Designing a minibinder for an ArsR-type protein

The target is an HTH (helix-turn-helix) ArsR-type domain-containing protein from Actinomycetes. Its binding site is a mostly helical surface with both hydrophobic and polar side chains.

Target sequence: MSGYAVHMASRTSTELVHPDVADLDFATVLAALGDPVRLAIVARLADADPAVGLACTTFALPVSKSTQSGHFRTLREAGIIRQRDEGTRRYNSLRRTDLDARFPGLLTLAIPQGRKVIENWCER

Starting binder, 65 residues: MTEEYFETFRELARLLKKEYGDEGREVIFEAMLDFNYGLLYGEKKKDEATEKRIREIIDEVMKER

Here is the predicted structure of the unmutated complex.
């Protein structure tokens, strides 16, 4: 069985690893935010309804699909986003409450920079 | 970058020191460089002035008691 086969539900499988909030590693989180594409993803999610999130297919990122998947995996495994599967779609939401509690000020730095990245893409 | 940006960044460095201790200086420095390079959207260039400022902040934080 390959890791590509099935994402049927929001399950605690090896394919959807989400660290507990107590296990978030600050250096890992900072490294995950050290990419303009990942900052843009975070900024988009910050404006979304956290109860709903955004489906992976709604992101128009200027990278290949395989690179996009890698970015989401990096954010999920660092504990920055939470993913859930609903039917054939995977939704993403920002773990804002967890991040604000564990790393005060982090998102205040990150979100405006992600917005600048999006603005640069849109105005070109 | 503004002084307010670097003051918030200094507060984050204090959190990293608390988590990694004095022995974590290089881990803290590399993590903060990676974060700041991710902020260099659109024009991906190394910024020696920013790197120098980050190094100064980390040195100052690591000396605090």
């Amino acid at each position: 069985m390959s890791g590509y086969a099935v994402h049927m539900a929001s399950r605690t499988s090896t394919e959807l690893v989400h660290p507990d909030v107590a296990d978030l590693d600050f250096a890992t989180v900072l490294a995950a935010l050290g990419d303009p594409v990942r900052l843009a993803i975070v900024a988009r999610l910050a404006d979304a309804d956290p109860a709903v999130g955004l489906a992976c297919t709604t992101f128009a990122l200027p990278v290949s699909k395989s690179t996009q998947s890698g970015h989401f995996r990096t954010l999920r495994e660092a504990g920055i986003i939470r993913q859930r599967d609903e039917g054939t779609r995977r939704y993403n939401s920002l773990r804002r409450t967890d991040l604000d509690a564990r790393f005060p000020g982090l998102l205040t730095l990150a979100i405006p920079q992600g917005r600048k990245v999006i603005e640069n893409w849109c105005e070109r | 970058m503004t002084e307010e940006y670097f003051e918030t960044f200094r507060e984050l460095a204090r959190l990293l020191k608390k988590e990694y201790g004095d022995e974590g200086r290089e881990v803290i420095f590399e993590a903060m460089l990676d974060f700041n390079y991710g902020l260099l959207y659109g024009e991906k260039k190394k910024d020696e002035a920013t790197e120098k400022r980050i190094r100064e902040i980390i040195d100052e934080v690591m000396k605090e008691r």

At the start, the binder's first two helices and nearby loops meet target Asp25, Phe26, Leu30, Leu109, Gln113 and their neighbors. All structures and binding changes here are computed, not measured. Each variant is made from the running best and compared with it. Residues belong to the binder unless marked as the target's.

1. Q: Is tighter or looser binding predicted after Y20H, A31Q, Y41F and K44Q?

A: Looser, so the starting design stays. Tyr20 in helix 1 hydrogen-bonds to target Asp25, Ala31 in helix 2 touches target Leu30, and loop residue Tyr41 rests on target Lys116. Lys44 has no stable partner. The variant cannot be placed reliably, but histidine may miss the hydrogen bond, or glutamine may crowd alanine's spot.

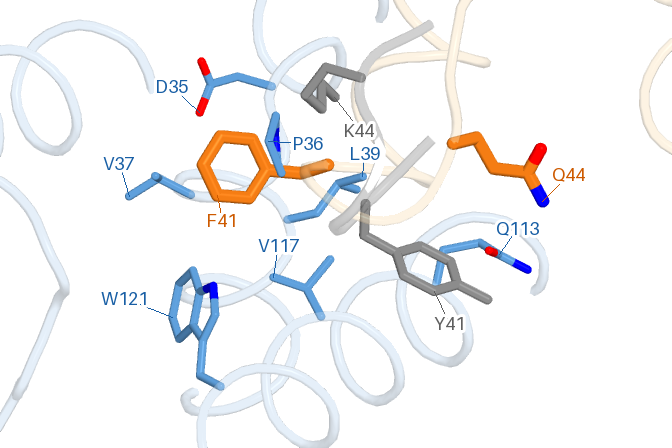
Y41F and K44Q overlaid on the earlier pose near target Pro36, Gln113 and Val117, with old side chains gray, new ones orange and target residues blue. Each close-up shows one of several predicted models, with close polar atoms joined by dashes; the text goes by what most predictions agree on, which may be fewer bonds.

2. Q: In which direction do L12P, A31N, D34N and F35N shift predicted affinity?

A: Downward. Leu12 in helix 1 and Phe35 in helix 2 cover hydrophobic target residues including Phe26, Leu30 and Leu109. The new contacts are uncertain. Proline may disrupt helix 1, while the asparagines bring polar groups to a greasy surface.

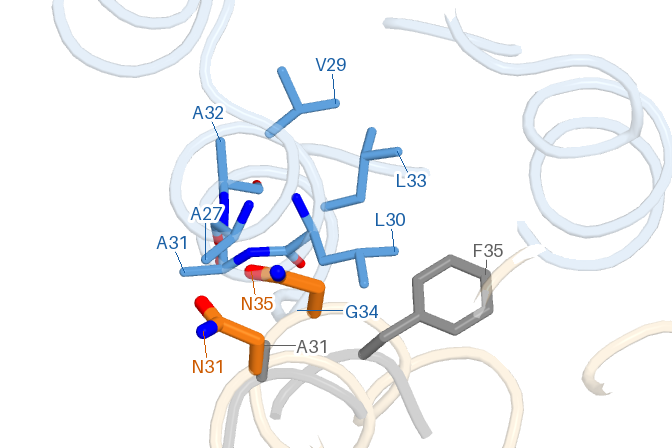
F35N and A31N overlaid on the earlier pose near target Ala27, Leu30 and Leu33.

3. Q: After T8Q, L15Q and G42I, how well is this binder expected to bind?

A: Probably about as well as before, so nothing is kept. Gln8 preserves threonine's contact with target Leu109. Gln15 keeps target Pro104 but loses target Phe26, while loop residue Ile42 gains target Pro36 and Val117. Gains and losses may cancel.

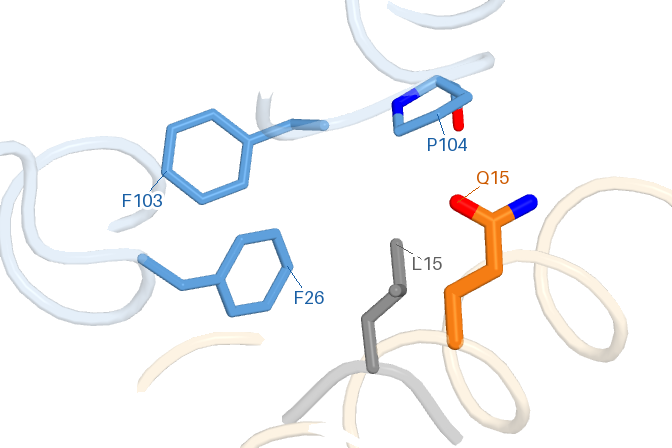
L15Q beside target Phe26, Phe103 and Pro104.

4. Q: Would the Y5M, L15Q, K18R variant be expected to bind less well than the running best?

A: No, it is predicted to bind better and becomes the running best. Flexible Met5, just before helix 1, keeps tyrosine's contact with target Leu109 and adds target Gln113. Gln15 touches target Phe26 and hydrogen-bonds to the backbone of target Arg102, which leucine's side chain cannot do. Arg18 makes no stable contact. L15Q also appears in variant 3, so its value may depend on its companions.

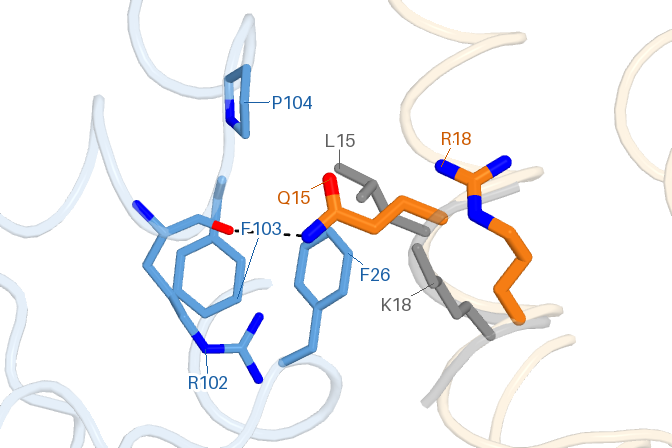
L15Q and K18R with target Phe26, Arg102 and Pro104.

5. Q: Suppose F9Y, Q15E, L16R and A31V are introduced. What happens to binding?

A: Predicted binding falls sharply. In helix 1, Phe9 touches target Leu109 and Leu16 lies against target Phe26 and Leu30. No dependable pose emerges, but Arg16 could bury a charge, and Glu15 lacks glutamine's hydrogen-bond donor.

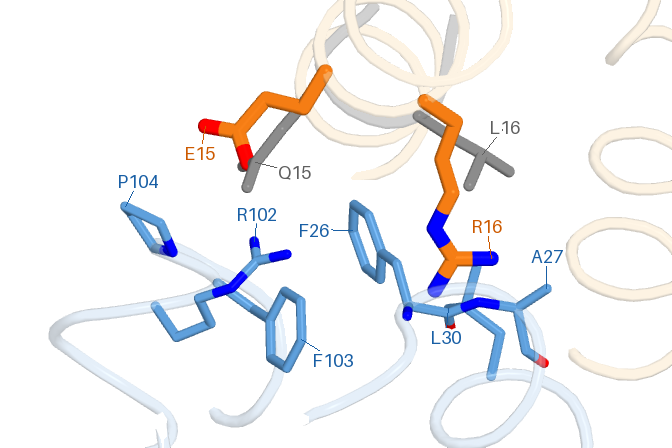
L16R and Q15E overlaid on the earlier pose near target Phe26, Leu30 and Arg102.

6. Q: Tighter or looser binding after E19A?

A: Looser, the model predicts. Glu19 in helix 1 forms a salt bridge with target Arg102, which alanine cannot make. Although the new pose is uncertain, this lone substitution shows that the model favors glutamate here, probably for that charge pairing.

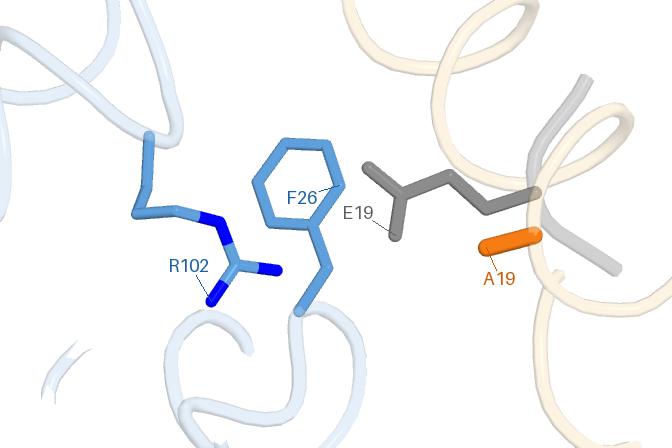
E19A beside target Phe26 and Arg102.

7. Q: Which way do M5H, L12M and A31M move affinity?

A: Steeply downward, by prediction. Met5 and Leu12 both touch target Leu109, and Ala31 sits against target Ala27 and Leu30. The new arrangement is unresolved. Histidine is more polar, and the new methionines, though hydrophobic, may fit poorly.

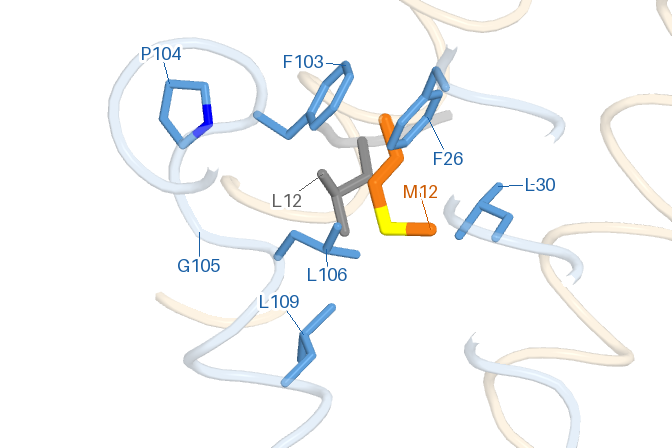
L12M among target Phe26, Leu30, Leu106 and Leu109.

8. Q: How well does the binder bind after M5Y, Q15Y and K44H?

A: Far less well, in the model. Position 5 reverts to tyrosine, Gln15 gives up its hydrogen-bonding amide, and loop residue Lys44, now paired with target Glu123, becomes a mostly neutral histidine. Without a trustworthy pose, any of these could be responsible.

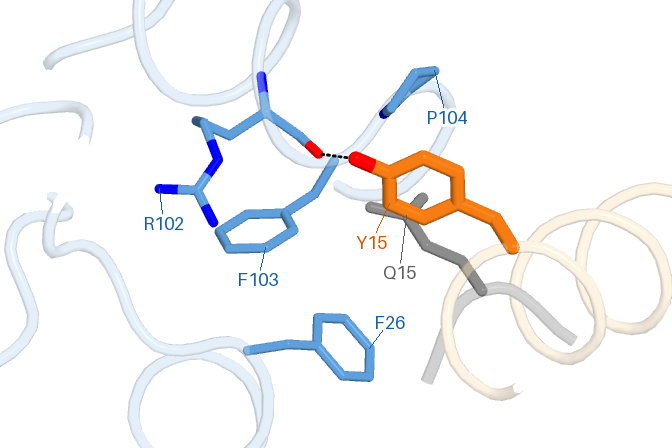
Q15Y beside target Phe26, Arg102 and Pro104.

9. Q: Would F6R, T8Q, D34A and G42V weaken predicted binding?

A: No, predicted binding improves, and all four carry forward. Arg6 has no stable partner, Gln8 stays on target Leu109, Ala34 only grazes the target, and Val42 loses glycine's backbone hydrogen bond to target Asn120. Elsewhere, Leu12 gains target Leu30, Tyr20 gains target Phe26, and Gln15 bonds to the backbone of target Pro104, while some contacts with target Leu106 and Leu109 disappear. The benefit may come from the interface resettling.

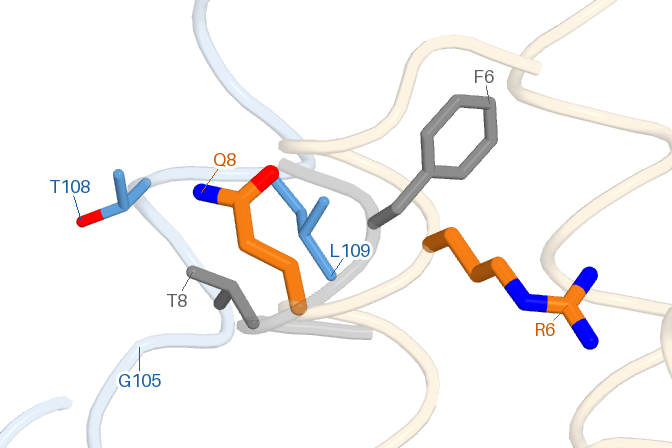
T8Q and F6R with target Gly105, Thr108 and Leu109.

10. Q: What happens to binding if Q15N, L16I, E19A and L39N are introduced?

A: Computed binding decreases greatly. E19A is already unfavorable alone. The new contacts are unknown, but shorter Asn15 may miss the target backbone, Ile16 changes a hydrophobic contact's shape, and Asn39 in helix 2 may lose leucine's fit against target Gln113.

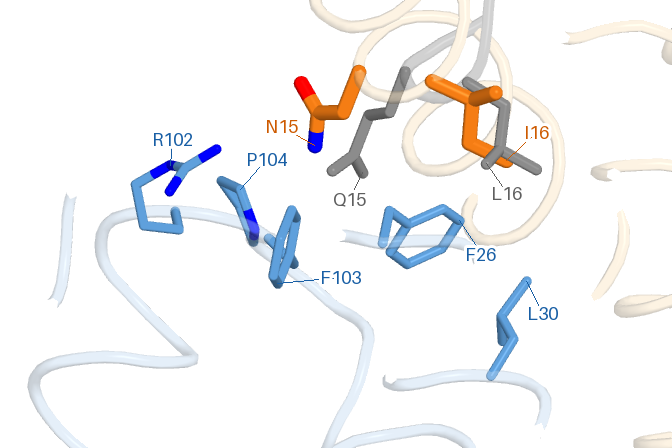
Q15N and L16I near target Phe26, Leu30 and Pro104.

11. Q: Is binding tighter or looser with Q8F, L39N and Y41N?

A: It is predicted to be much looser. Gln8 touches target Leu109, while Tyr41 now lies against target Pro36 and Val117 and hydrogen-bonds to target Asn120. The variant has no reliable placement. Two small, polar asparagines may strip away useful packing, and Phe8 may be too bulky.

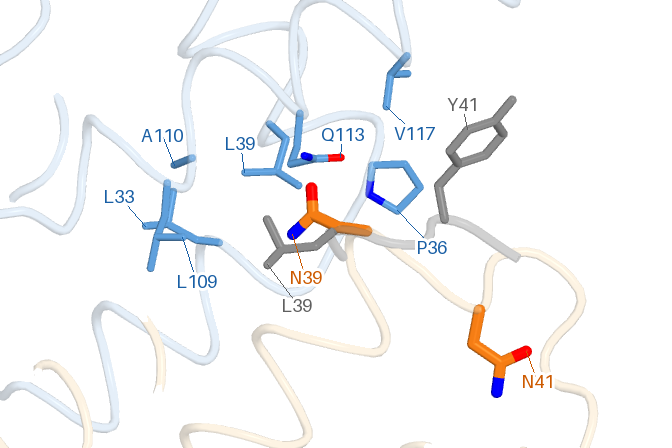
L39N and Y41N overlaid on the earlier pose near target Pro36, Gln113 and Val117.

12. Q: In which direction do A31E and F35R shift affinity?

A: Predicted affinity drops a long way. Ala31 and Phe35 share target Leu30, and Phe35 also reaches target Leu33, Leu106, Leu109 and Ala110. The resulting pose is unclear, but burying charges in this nonpolar patch is probably costly.

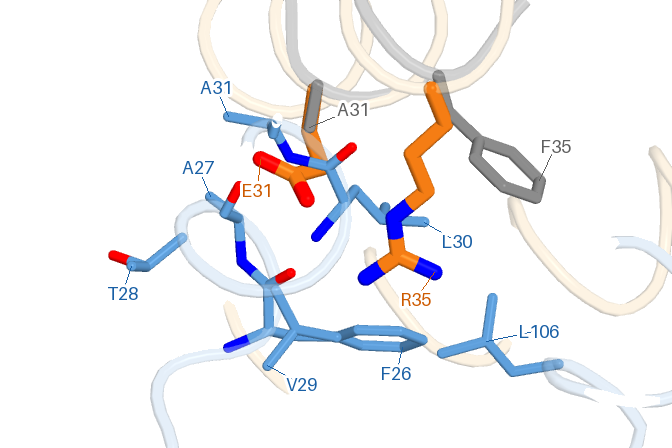
F35R and A31E overlaid on the earlier pose near target Ala27, Leu30 and Leu106.

13. Q: After E19R, Y20E, L39Y and Y41F, how well does this binder bind?

A: Much less well, according to the model. Its contacts cannot be assigned, but Arg19 could repel target Arg102, and Glu20 could repel target Asp25, replacing two favorable pairings. Tyr39 adds bulk, and Phe41 lacks tyrosine's hydroxyl.

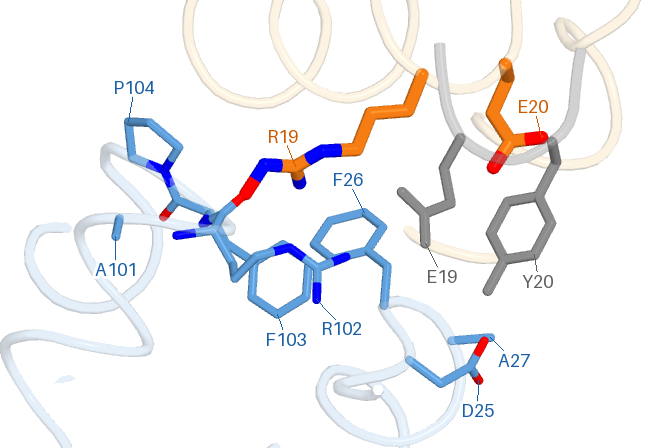
E19R and Y20E near target Asp25, Phe26 and Arg102.

14. Q: Would the T2P variant be expected to bind less well than the running best?

A: No, it is predicted to bind better, and T2P is kept. Neither residue makes stable target contact from this N-terminal loop, though Met5 regains target Leu109 and Gln113. Proline may stiffen the loop and help position Met5.

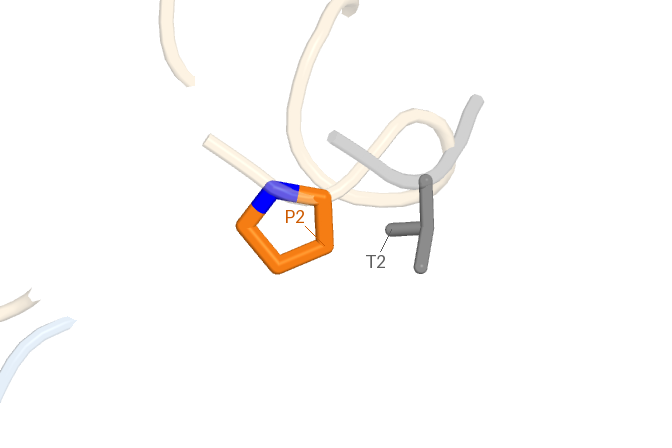
T2P, with the old binder overlaid on the new pose and no target residue close enough to draw.

15. Q: Suppose E19D and L39A are introduced. What happens to binding?

A: Predicted binding decreases. Asp19 retains target Phe26 and the salt bridge to target Arg102, and Ala39 still touches target Gln113. The unchanged partners do not explain the loss, although shorter side chains may meet them less snugly.

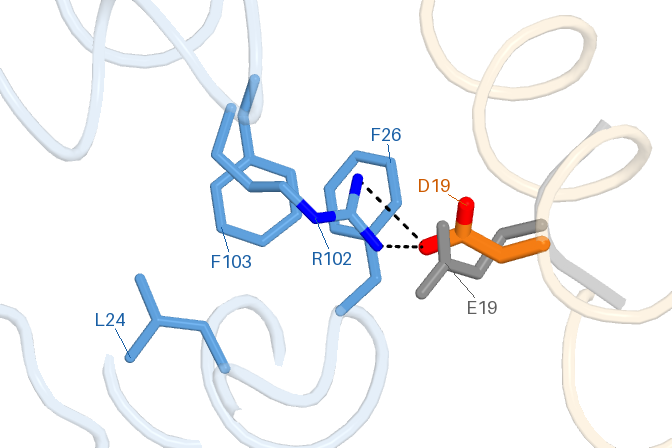
E19D beside target Phe26 and Arg102.

16. Q: Tighter or looser binding after M5S, Q15I and G38N?

A: Far looser, by prediction. The pose is unresolved, but serine lacks methionine's hydrophobic reach, and isoleucine cannot reproduce the hydrogen bond from Gln15. Gly38 in helix 2 skims target Gly34, Asp35 and Pro36, where asparagine may not fit.

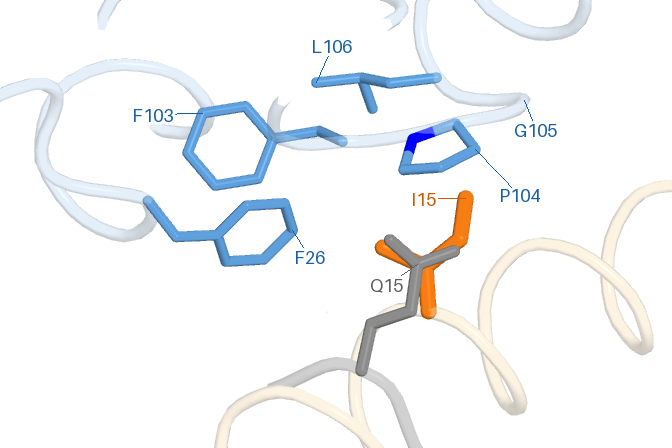
Q15I beside target Phe26, Phe103 and Pro104.

17. Q: Which way do N36G and L40N shift affinity?

A: Predicted affinity rises, and both are kept. Position 36 in helix 2 has no stable target contact before or after, while loop residue Asn40 newly brushes target Pro36. Tyr41 leaves that proline, and Lys44 gains a hydrogen bond to the backbone of target Gly34. A rearranged loop may explain the gain.

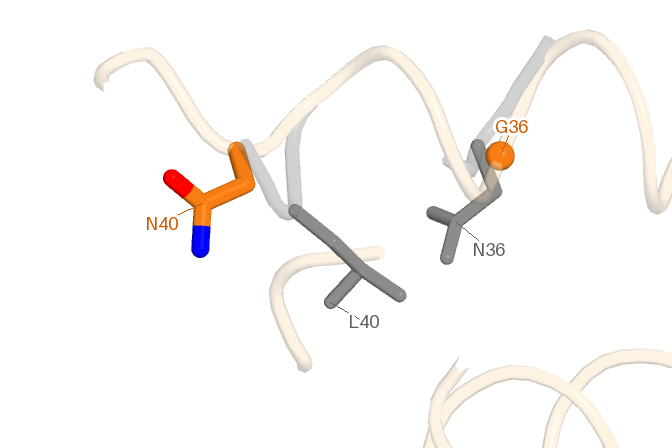
L40N and N36G, with no target residue close enough to draw.

Variant 17 is the overall best and is predicted to bind far better than the start. It carries T2P, Y5M, F6R, T8Q, L15Q, K18R, D34A, N36G, L40N and G42V.

Final sequence: MPEEMREQFRELARQLKREYGDEGREVIFEAMLAFGYGLNYVEKKKDEATEKRIREIIDEVMKER

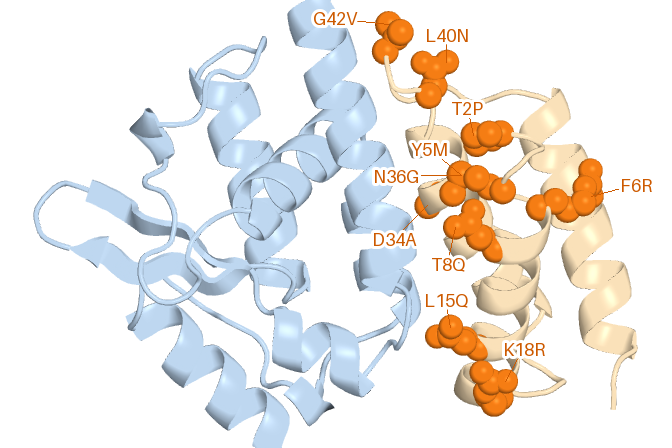
The final complex, with the target pale blue, the binder pale orange and side chains that differ from the start as orange spheres.

The predictions favor a hydrophobic center, with Leu12, Leu16, small Ala31 and aromatic Phe35 covering target Phe26, Leu30, Leu33 and Leu109. Beside it, they favor substantial packing side chains: Met5 and Leu39 against target Gln113, and Tyr41 against target Lys116 and Val117. At the rim, they favor matched polar groups: Gln15 for the target backbone, Glu19 for target Arg102, and Tyr20 for target Asp25. Changes outside direct contact, such as Pro2, can also help.

The predictions argue against charged or polar residues in the center, proline within helix 1, bulk at position 31, shorter side chains at 19 and 39, and like charges facing target Asp25 or Arg102. Only E19A and T2P are tested alone, so the other preferences are inferred from grouped substitutions.